# Nanobody design against the bacterial toxin YoeB

Target, YoeB: MKLPRNVFENPKIIDFLEKRNLLKQYKKSKKKLLSSEVGGLDFKEREPKKSGIYSFRINKQFRVFGFFDEQNDFIISEINNHQN

Starting nanobody, numbered sequentially along the chain: QVQLVESGGGSVQAGGSLRLSCVASGDTSSIKAMGWFRQAPGKEREGVAALLVGYDKTYYADSVKGRFTVSLDNAKNTVYLQMNSLKPEDTALYYCAAANTYDWSKRGTSDADYWGQGTQVTVSA

Predicted complex (target, then binder):
Amino acid sequence: MKLPRNVFENPKIIDFLEKRNLLKQYKKSKKKLLSSEVGGLDFKEREPKKSGIYSFRINKQFRVFGFFDEQNDFIISEINNHQN
Amino acid sequence: QVQLVESGGGSVQAGGSLRLSCVASGDTSSIKAMGWFRQAPGKEREGVAALLVGYDKTYYADSVKGRFTVSLDNAKNTVYLQMNSLKPEDTALYYCAAANTYDWSKRGTSDADYWGQGTQVTVSA
Repeated sequence: MKLPRNVFENPKIIDFLEKRNLLKQYKKSKKKLLSSEVGGLDFKEREPKKSGIYSFRINKQFRVFGFFDEQNDFIISEINNHQN
Repeated sequence: QVQLVESGGGSVQAGGSLRLSCVASGDTSSIKAMGWFRQAPGKEREGVAALLVGYDKTYYADSVKGRFTVSLDNAKNTVYLQMNSLKPEDTALYYCAAANTYDWSKRGTSDADYWGQGTQVTVSA
């Protein structure tokens, strides 16, 4: 399993999380990912095969999406409501 | 559309420094990544340095790591390339480039959406 060296977000992602009171849950999931404790995160590459797009859960409703760069850092580009 | 205008090129002796600037104008809110390329005579254009707008994330070619620094002044829509410890091998036409996608490094920088006309850097022995 490919695991990131670091995780990077842009301000729009942080704003989204803050407005919905999700920042604490996100930080918890991020800490788990960076410490290789991926249980409950459902960290996986999204379809189609070899898309290069990965996601992980922050709670039952929300996932973050991103890709690995050439330095093995995970660049978060999107967050959405998976269960809608 | 976006226009990119480079400045700061010139001639310097080996071991010297130069700072390139690139001012972006037009619909700059769509820009997600900015960077610098260079092309020496008879060689293919190569990526030098890049950054993702809004992230604290930068990329460098191995040949320039530790010597060059890319930075962004978001208020001025200006990306900089600080070039230290210059070598004759750094002689090239330097291009500013920008993209509308964060997936800059994965897709290769040759597919940038906007290009400057270039500024010449010449490093003499």

All structures and binding outcomes here were computed, and none was tested by experiment.

## Step 1: Y55I/Y59L

The Y55I/Y59L variant's predicted grip on the target was looser than that of the starting design, which remained the incumbent. Both changes removed CDR2 tyrosines. Tyr55 had rested against the target's Phe8, Glu9, Asn10 and Ile75, hydrogen bonding to Asn10 and the Ile76 backbone. Tyr59 had lain along the target's Asp69, Glu70 and Gln71, with a hydrogen bond to Asp69. The variant could not be placed reliably, perhaps because aliphatic side chains supply neither a broad ring nor a hydroxyl.

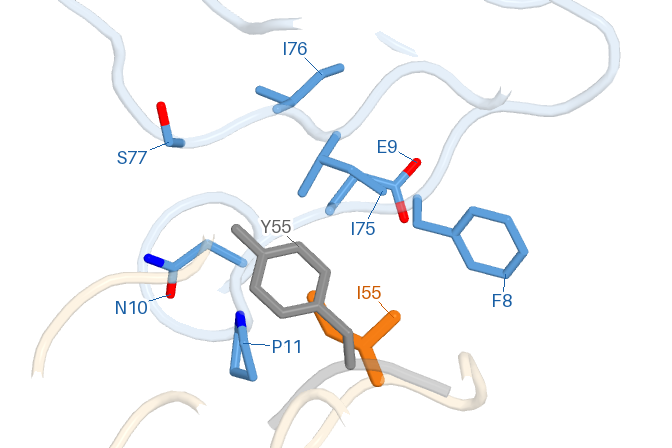
Y55I near target Phe8, Glu9, Asn10 and Ile75, with the old side chain gray, the new one orange and target residues blue. Only one of the repeated predictions is pictured each time, with dashes for its possible hydrogen bonds; the discussion ignores those that don't recur across predictions.

## Step 2: D56L/K57I

D56L/K57I probably impaired binding, according to the model, and was dropped. In CDR2, Asp56 had only grazed the target's Phe8. Lys57 had formed salt bridges to the target's Asp69 and Asp73, hydrogen bonded to Gln71 and leaned on Phe8 and Ile75, although it sat near the positive Arg5. No dependable pose emerged for the variant. Taking a positive charge away from the aspartates was the likelier cause, but neither change was tried alone.

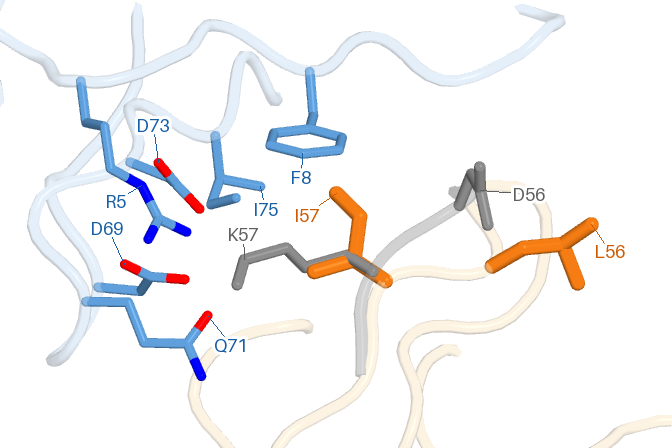
D56L/K57I laid onto the earlier design's pose, with target Arg5, Phe8, Asp69, Gln71 and Asp73.

## Step 3: D103R

D103R was expected to improve binding, and the variant became the incumbent. Asp103, in CDR3, had lain against the target's Phe67. Arginine kept that contact and added a hydrogen bond to the backbone of the target's Ser51. Its longer chain may have been better company for an aromatic ring than a short carboxylate, and its guanidinium group can donate hydrogen bonds, which a charged aspartate side chain cannot.

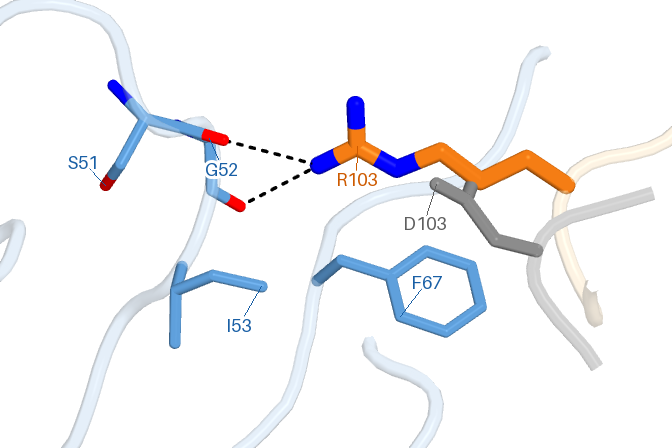
D103R beside target Ser51, Gly52, Ile53 and Phe67.

## Step 4: Y102L/K106T

The modelled grip of Y102L/K106T was tighter than the incumbent's, and both CDR3 changes were carried forward. Tyr102 had touched the target's Phe67, whereas leucine reached Ser77 as well. Thr106 preserved the backbone hydrogen bond that lysine had made to the target's Glu70 and added another through its side chain. Elsewhere, the binder's Tyr55 lost its hydrogen bond to the target's Asn10. A closer fit at 102 or the new hydroxyl at 106 could have produced the gain.

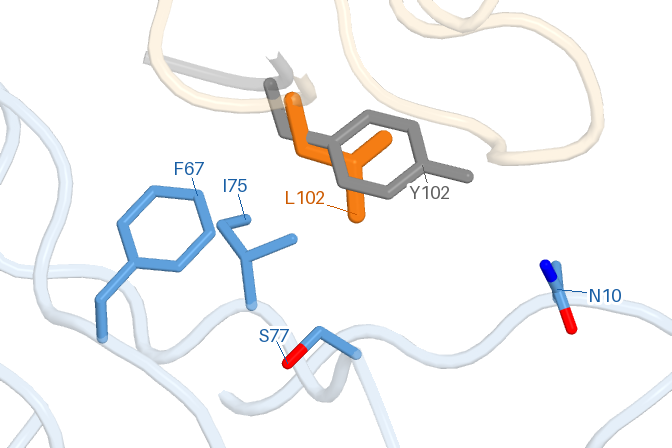
Y102L with target Asn10, Phe67, Ile75 and Ser77.

## Step 5: G54F/K57H

In the prediction, G54F/K57H probably weakened binding, so the incumbent stayed. Phe54 in CDR2 merely brushed the target's Glu9, Asn10 and Pro11, as glycine had. His57 hydrogen bonded to the target's Asp69 and Asp73, but the salt bridges were gone, along with the bond to Gln71 and the contact with Ile75. A shorter, mostly neutral side chain plausibly served this acidic patch less well, though losing glycine's flexibility may also have mattered.

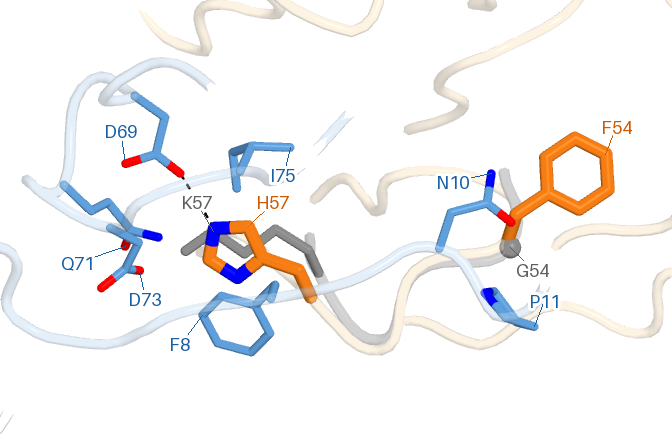
G54F/K57H with target Asn10, Pro11, Asp69, Gln71 and Asp73.

## Step 6: L102D

L102D was expected to weaken binding and was not kept. Aspartate still met the target's Phe67 but no longer reached Ser77. The binder's Tyr55 picked up a hydrogen bond to the backbone of the target's Asn10, which evidently did not compensate. Since aspartate resembles leucine in shape, this single change suggested a cost for placing charge against a largely nonpolar surface.

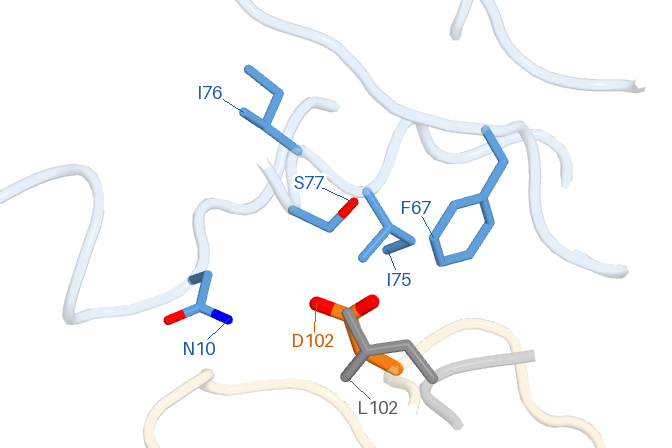
L102D beside target Phe67, Ile75 and Ser77.

## Step 7: Y59L/T106P

Y59L/T106P had a looser computed hold on the target, and the incumbent was retained. Leu59 stayed against the target's Asp69 and Gln71 but gave up tyrosine's hydrogen bond to Asp69 and its contact with Glu70. Pro106 touched the target's Glu70 without hydrogen bonding, as proline has neither a backbone NH nor a hydroxyl. Both changes removed donors from the same acidic stretch, so either could have contributed.

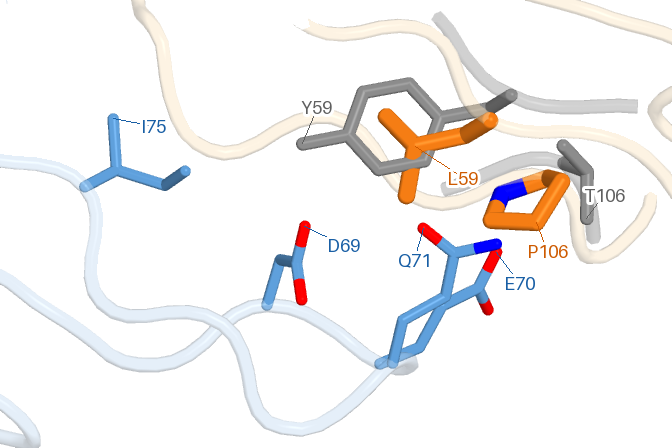
Y59L/T106P along target Asp69, Glu70 and Gln71.

## Step 8: G54K/T106K

G54K/T106K probably reduced the modelled affinity and was set aside. Lys54 only skimmed the target's Asn10 and Pro11. Restoring lysine at binder position 106 kept the backbone hydrogen bond to the target's Glu70 but removed threonine's additional one, and no salt bridge took its place. That fitted a useful role for the hydroxyl, although replacing Gly54 could also have been responsible.

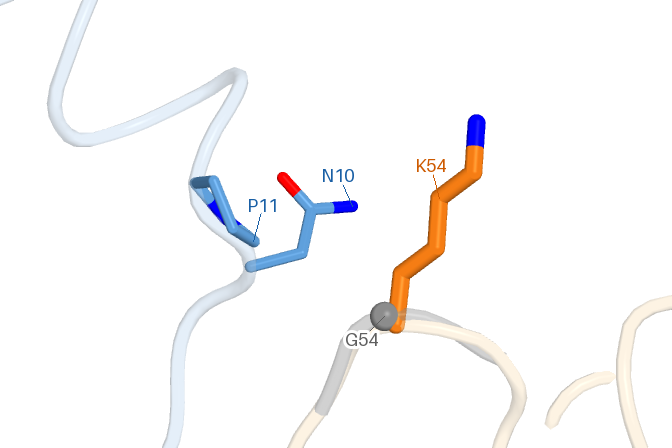
G54K near target Asn10 and Pro11.

## Step 9: L102I

L102I was expected to leave binding about as it was, and leucine stayed in the incumbent. Isoleucine made the same contacts with the target's Phe67 and Ser77. The binder's Lys32 came near the target's like-charged Lys12, with no evident net penalty. In this background, position 102 seemed indifferent to where a nonpolar side chain of this size branched.

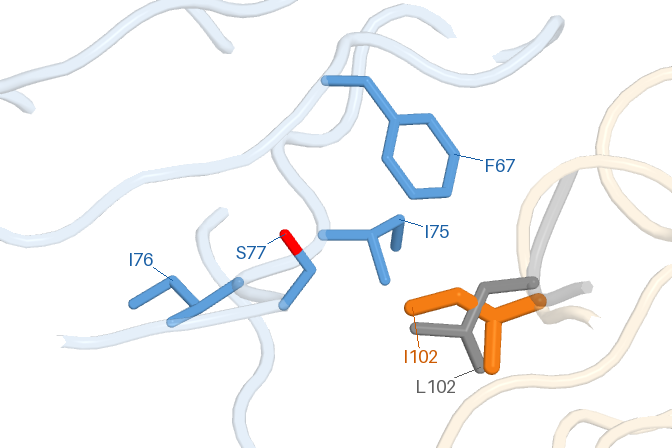
L102I with target Phe67, Ile75 and Ser77.

## Step 10: Y55V/D56P

The Y55V/D56P variant's predicted grip was looser than the incumbent's, and it was discarded. Valine touched only the target's Asn10, losing tyrosine's contacts with Phe8, Glu9 and Ile75 and its hydrogen bond to the Ile76 backbone. Pro56 settled against the target's Phe8 more fully than aspartate had. Valine was presumably too short to span the site, and proline may also have constrained CDR2 unfavorably.

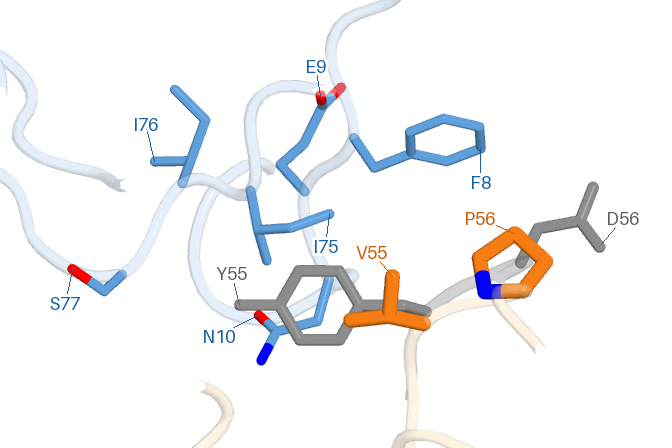
Y55V/D56P with target Phe8, Glu9, Asn10, Ile75 and Ile76.

## Step 11: V53I/D56G

V53I/D56G probably strengthened binding in the model, and this variant became the incumbent. The contacts did not explain why. Binder position 53 had no lasting contact with the target before or after, and Gly56 grazed the target's Phe8 just as aspartate had. Glycine might have eased the CDR2 turn between Tyr55 and Lys57, or isoleucine might have supported the loop better.

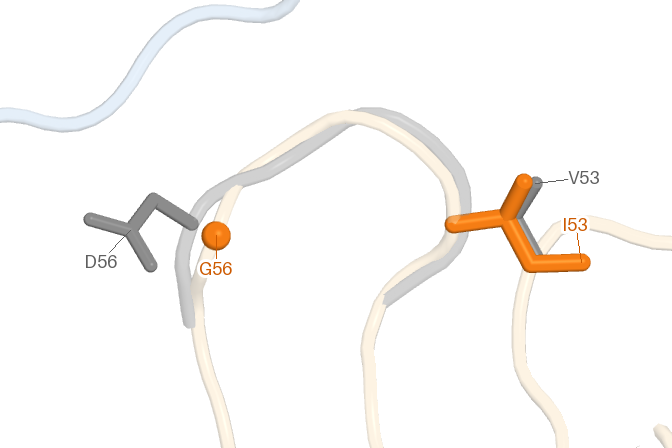
V53I/D56G, with no target residue close enough to be drawn.

## Step 12: T58R/L102M

T58R/L102M was expected to weaken binding, and neither change was adopted. Arg58 in CDR2 made only glancing contact with the target's Gln71, like the threonine before it. Met102 retained leucine's contacts with the target's Phe67 and Ser77. With the contacts unchanged, the cause was unclear, and the loss could not be assigned to either position.

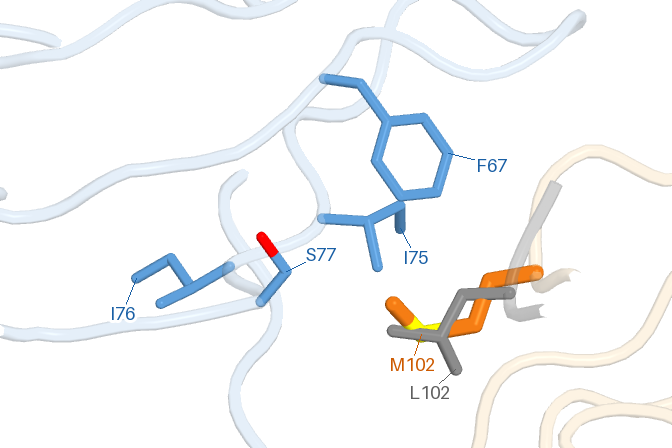
L102M beside target Phe67, Ile75 and Ser77.

## Step 13: Y59T

The computed grip of Y59T was far looser than before, so Tyr59 stayed. Threonine touched only the target's Gln71, losing the hydrogen bond to Asp69 and the packing along Asp69 and Glu70. The binder's Lys57 regained contact with the target's Ile75, to little apparent benefit. This isolated change showed that a hydroxyl alone was not enough in the model. Tyrosine's ring likely both covered the target loop and carried the hydroxyl out to Asp69.

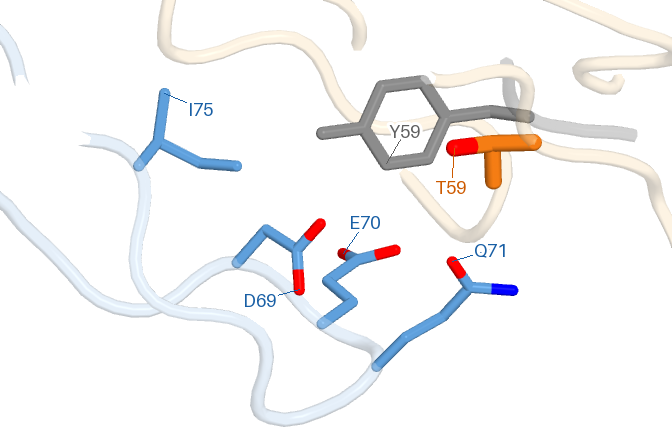
Y59T with target Asp69, Glu70, Gln71 and Ile75.

## Step 14: A99L/S105R

A99L/S105R probably improved binding, by the model's estimate, and both CDR3 changes entered the incumbent. Binder position 99 had no persistent target contact as alanine or leucine. Ser105 had by then been hydrogen bonding to the target's Glu70, which arginine scarcely touched. However, the binder's Leu102 gained contact with the target's Ile75. A small shift of CDR3, or a general attraction between arginine and the acidic loop, might have accounted for the gain.

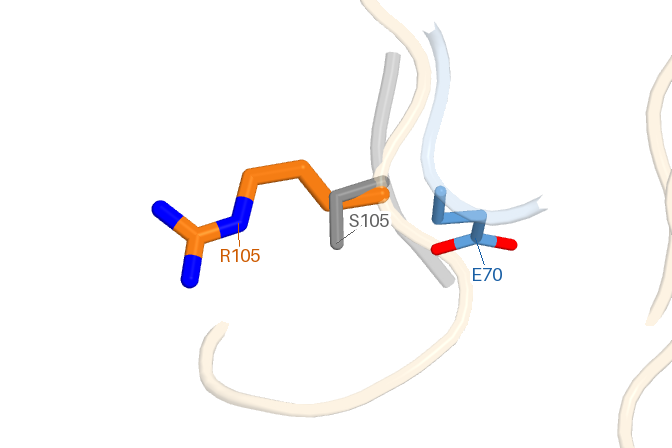
S105R near target Glu70.

## Step 15: T28I/D111L

T28I/D111L was expected to have little effect on binding, and the incumbent stood. Binder positions 28, in CDR1, and 111, in CDR3, had no steady contact with the target in either form, so the added nonpolar surface apparently found no partner. The binder's Thr106 lost its side-chain hydrogen bond to the target's Glu70, which suggested that this bond was not essential.

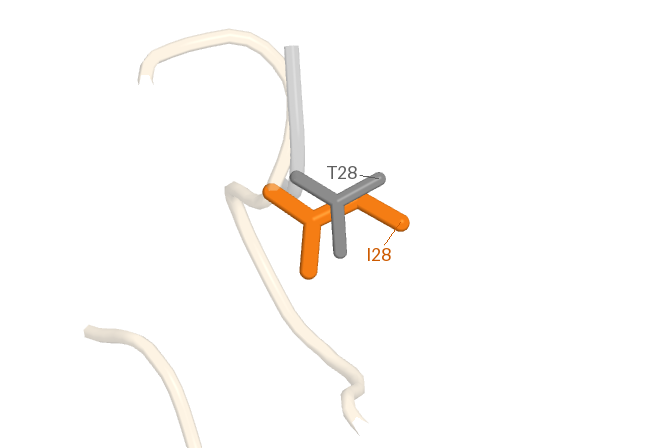
T28I, with no target residue near enough to be shown.

## Step 16: Y55V/L102I

Y55V/L102I had a far looser predicted hold on the target and was rejected. In the incumbent, Tyr55 had covered the target's Phe8, Glu9, Asn10 and Ile75 and bonded to the Ile76 backbone, while Leu102 had lain on Phe67, Ile75 and Ser77. The variant's position on the target could not be established with confidence. Because L102I alone had been neutral in step 9, suspicion fell mainly on Y55V, although the surrounding sequence had since changed.

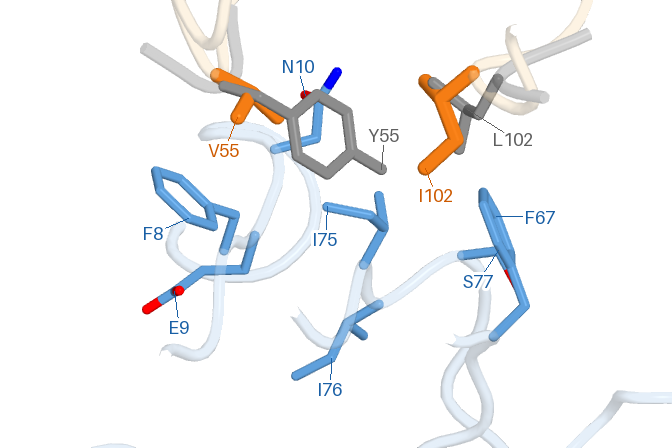
Y55V/L102I with target Phe8, Asn10, Phe67, Ile75 and Ser77.

## Step 17: N100L

N100L probably made no real difference to the modelled binding and was not carried forward. Neither asparagine nor leucine at this CDR3 position engaged the target consistently. Belonging to a binding loop was evidently not enough to make a larger nonpolar surface useful.

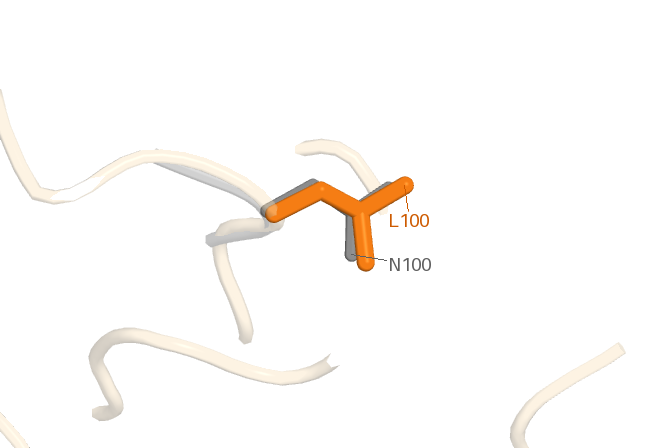
N100L, with no target residue within drawing distance.

## Step 18: D111F/A112I

D111F/A112I was expected to leave binding essentially unchanged, and the incumbent was kept. Both CDR3 positions remained without stable target contacts despite their bulkier side chains. The binder's Arg105 came to rest against the target's Glu70, but this brought no discernible advantage.

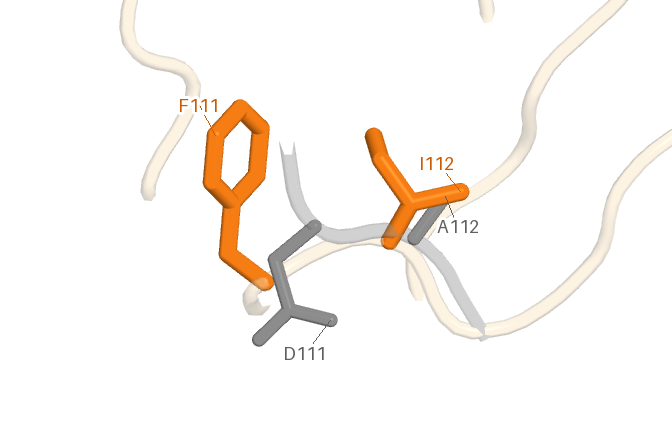
D111F/A112I, with no target residue close enough to appear.

## Final design

The best design was the incumbent from step 14, carrying V53I/D56G/A99L/Y102L/D103R/S105R/K106T. It was predicted to bind far better than the starting nanobody, with moderate confidence in the modelled interface.

Final sequence: QVQLVESGGGSVQAGGSLRLSCVASGDTSSIKAMGWFRQAPGKEREGVAALLIGYGKTYYADSVKGRFTVSLDNAKNTVYLQMNSLKPEDTALYYCAALNTLRWRTRGTSDADYWGQGTQVTVSA

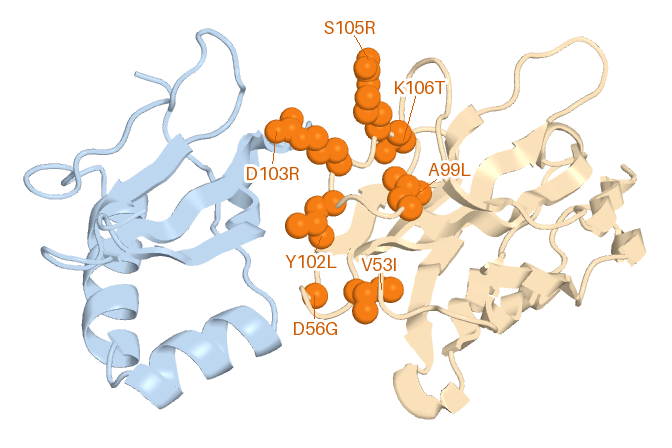
The whole final complex, with the target pale blue, the binder pale orange and side chains that differ from the start as orange spheres.

## What the predictions favored against YoeB

In CDR2, the predictions favored long side chains that combined packing with polar contacts. Tyr55 spanned the target's Phe8 to Asn10 and Ile75 and bonded to the Ile76 backbone. Lys57 supplied a positive charge for the target's Asp69 and Asp73, and Tyr59 covered Asp69 to Gln71. Every variant that replaced one of these fared worse, though only position 59 was changed alone. The binder's Leu52 also rested on the target's Ile75 but was never varied.

In CDR3, they favored a medium-sized aliphatic residue at 102, facing the target's Phe67, Ile75 and Ser77. Arginine was preferred to aspartate at 103, beside the target's Phe67, although its bond to Ser51 did not persist in the final model. Position 106 appeared to suit a residue able to hydrogen bond to the target's Glu70, as threonine did through backbone and side chain.

The predictions argued against shortening either CDR2 tyrosine, removing the charge at 57 or placing an acid at 102. More tentatively, since these came paired with other changes, they disfavored proline at 106 and bulky replacements for Gly54. Nonpolar substitutions at binder positions 28, 100, 111 and 112, away from the interface, offered no predicted gain.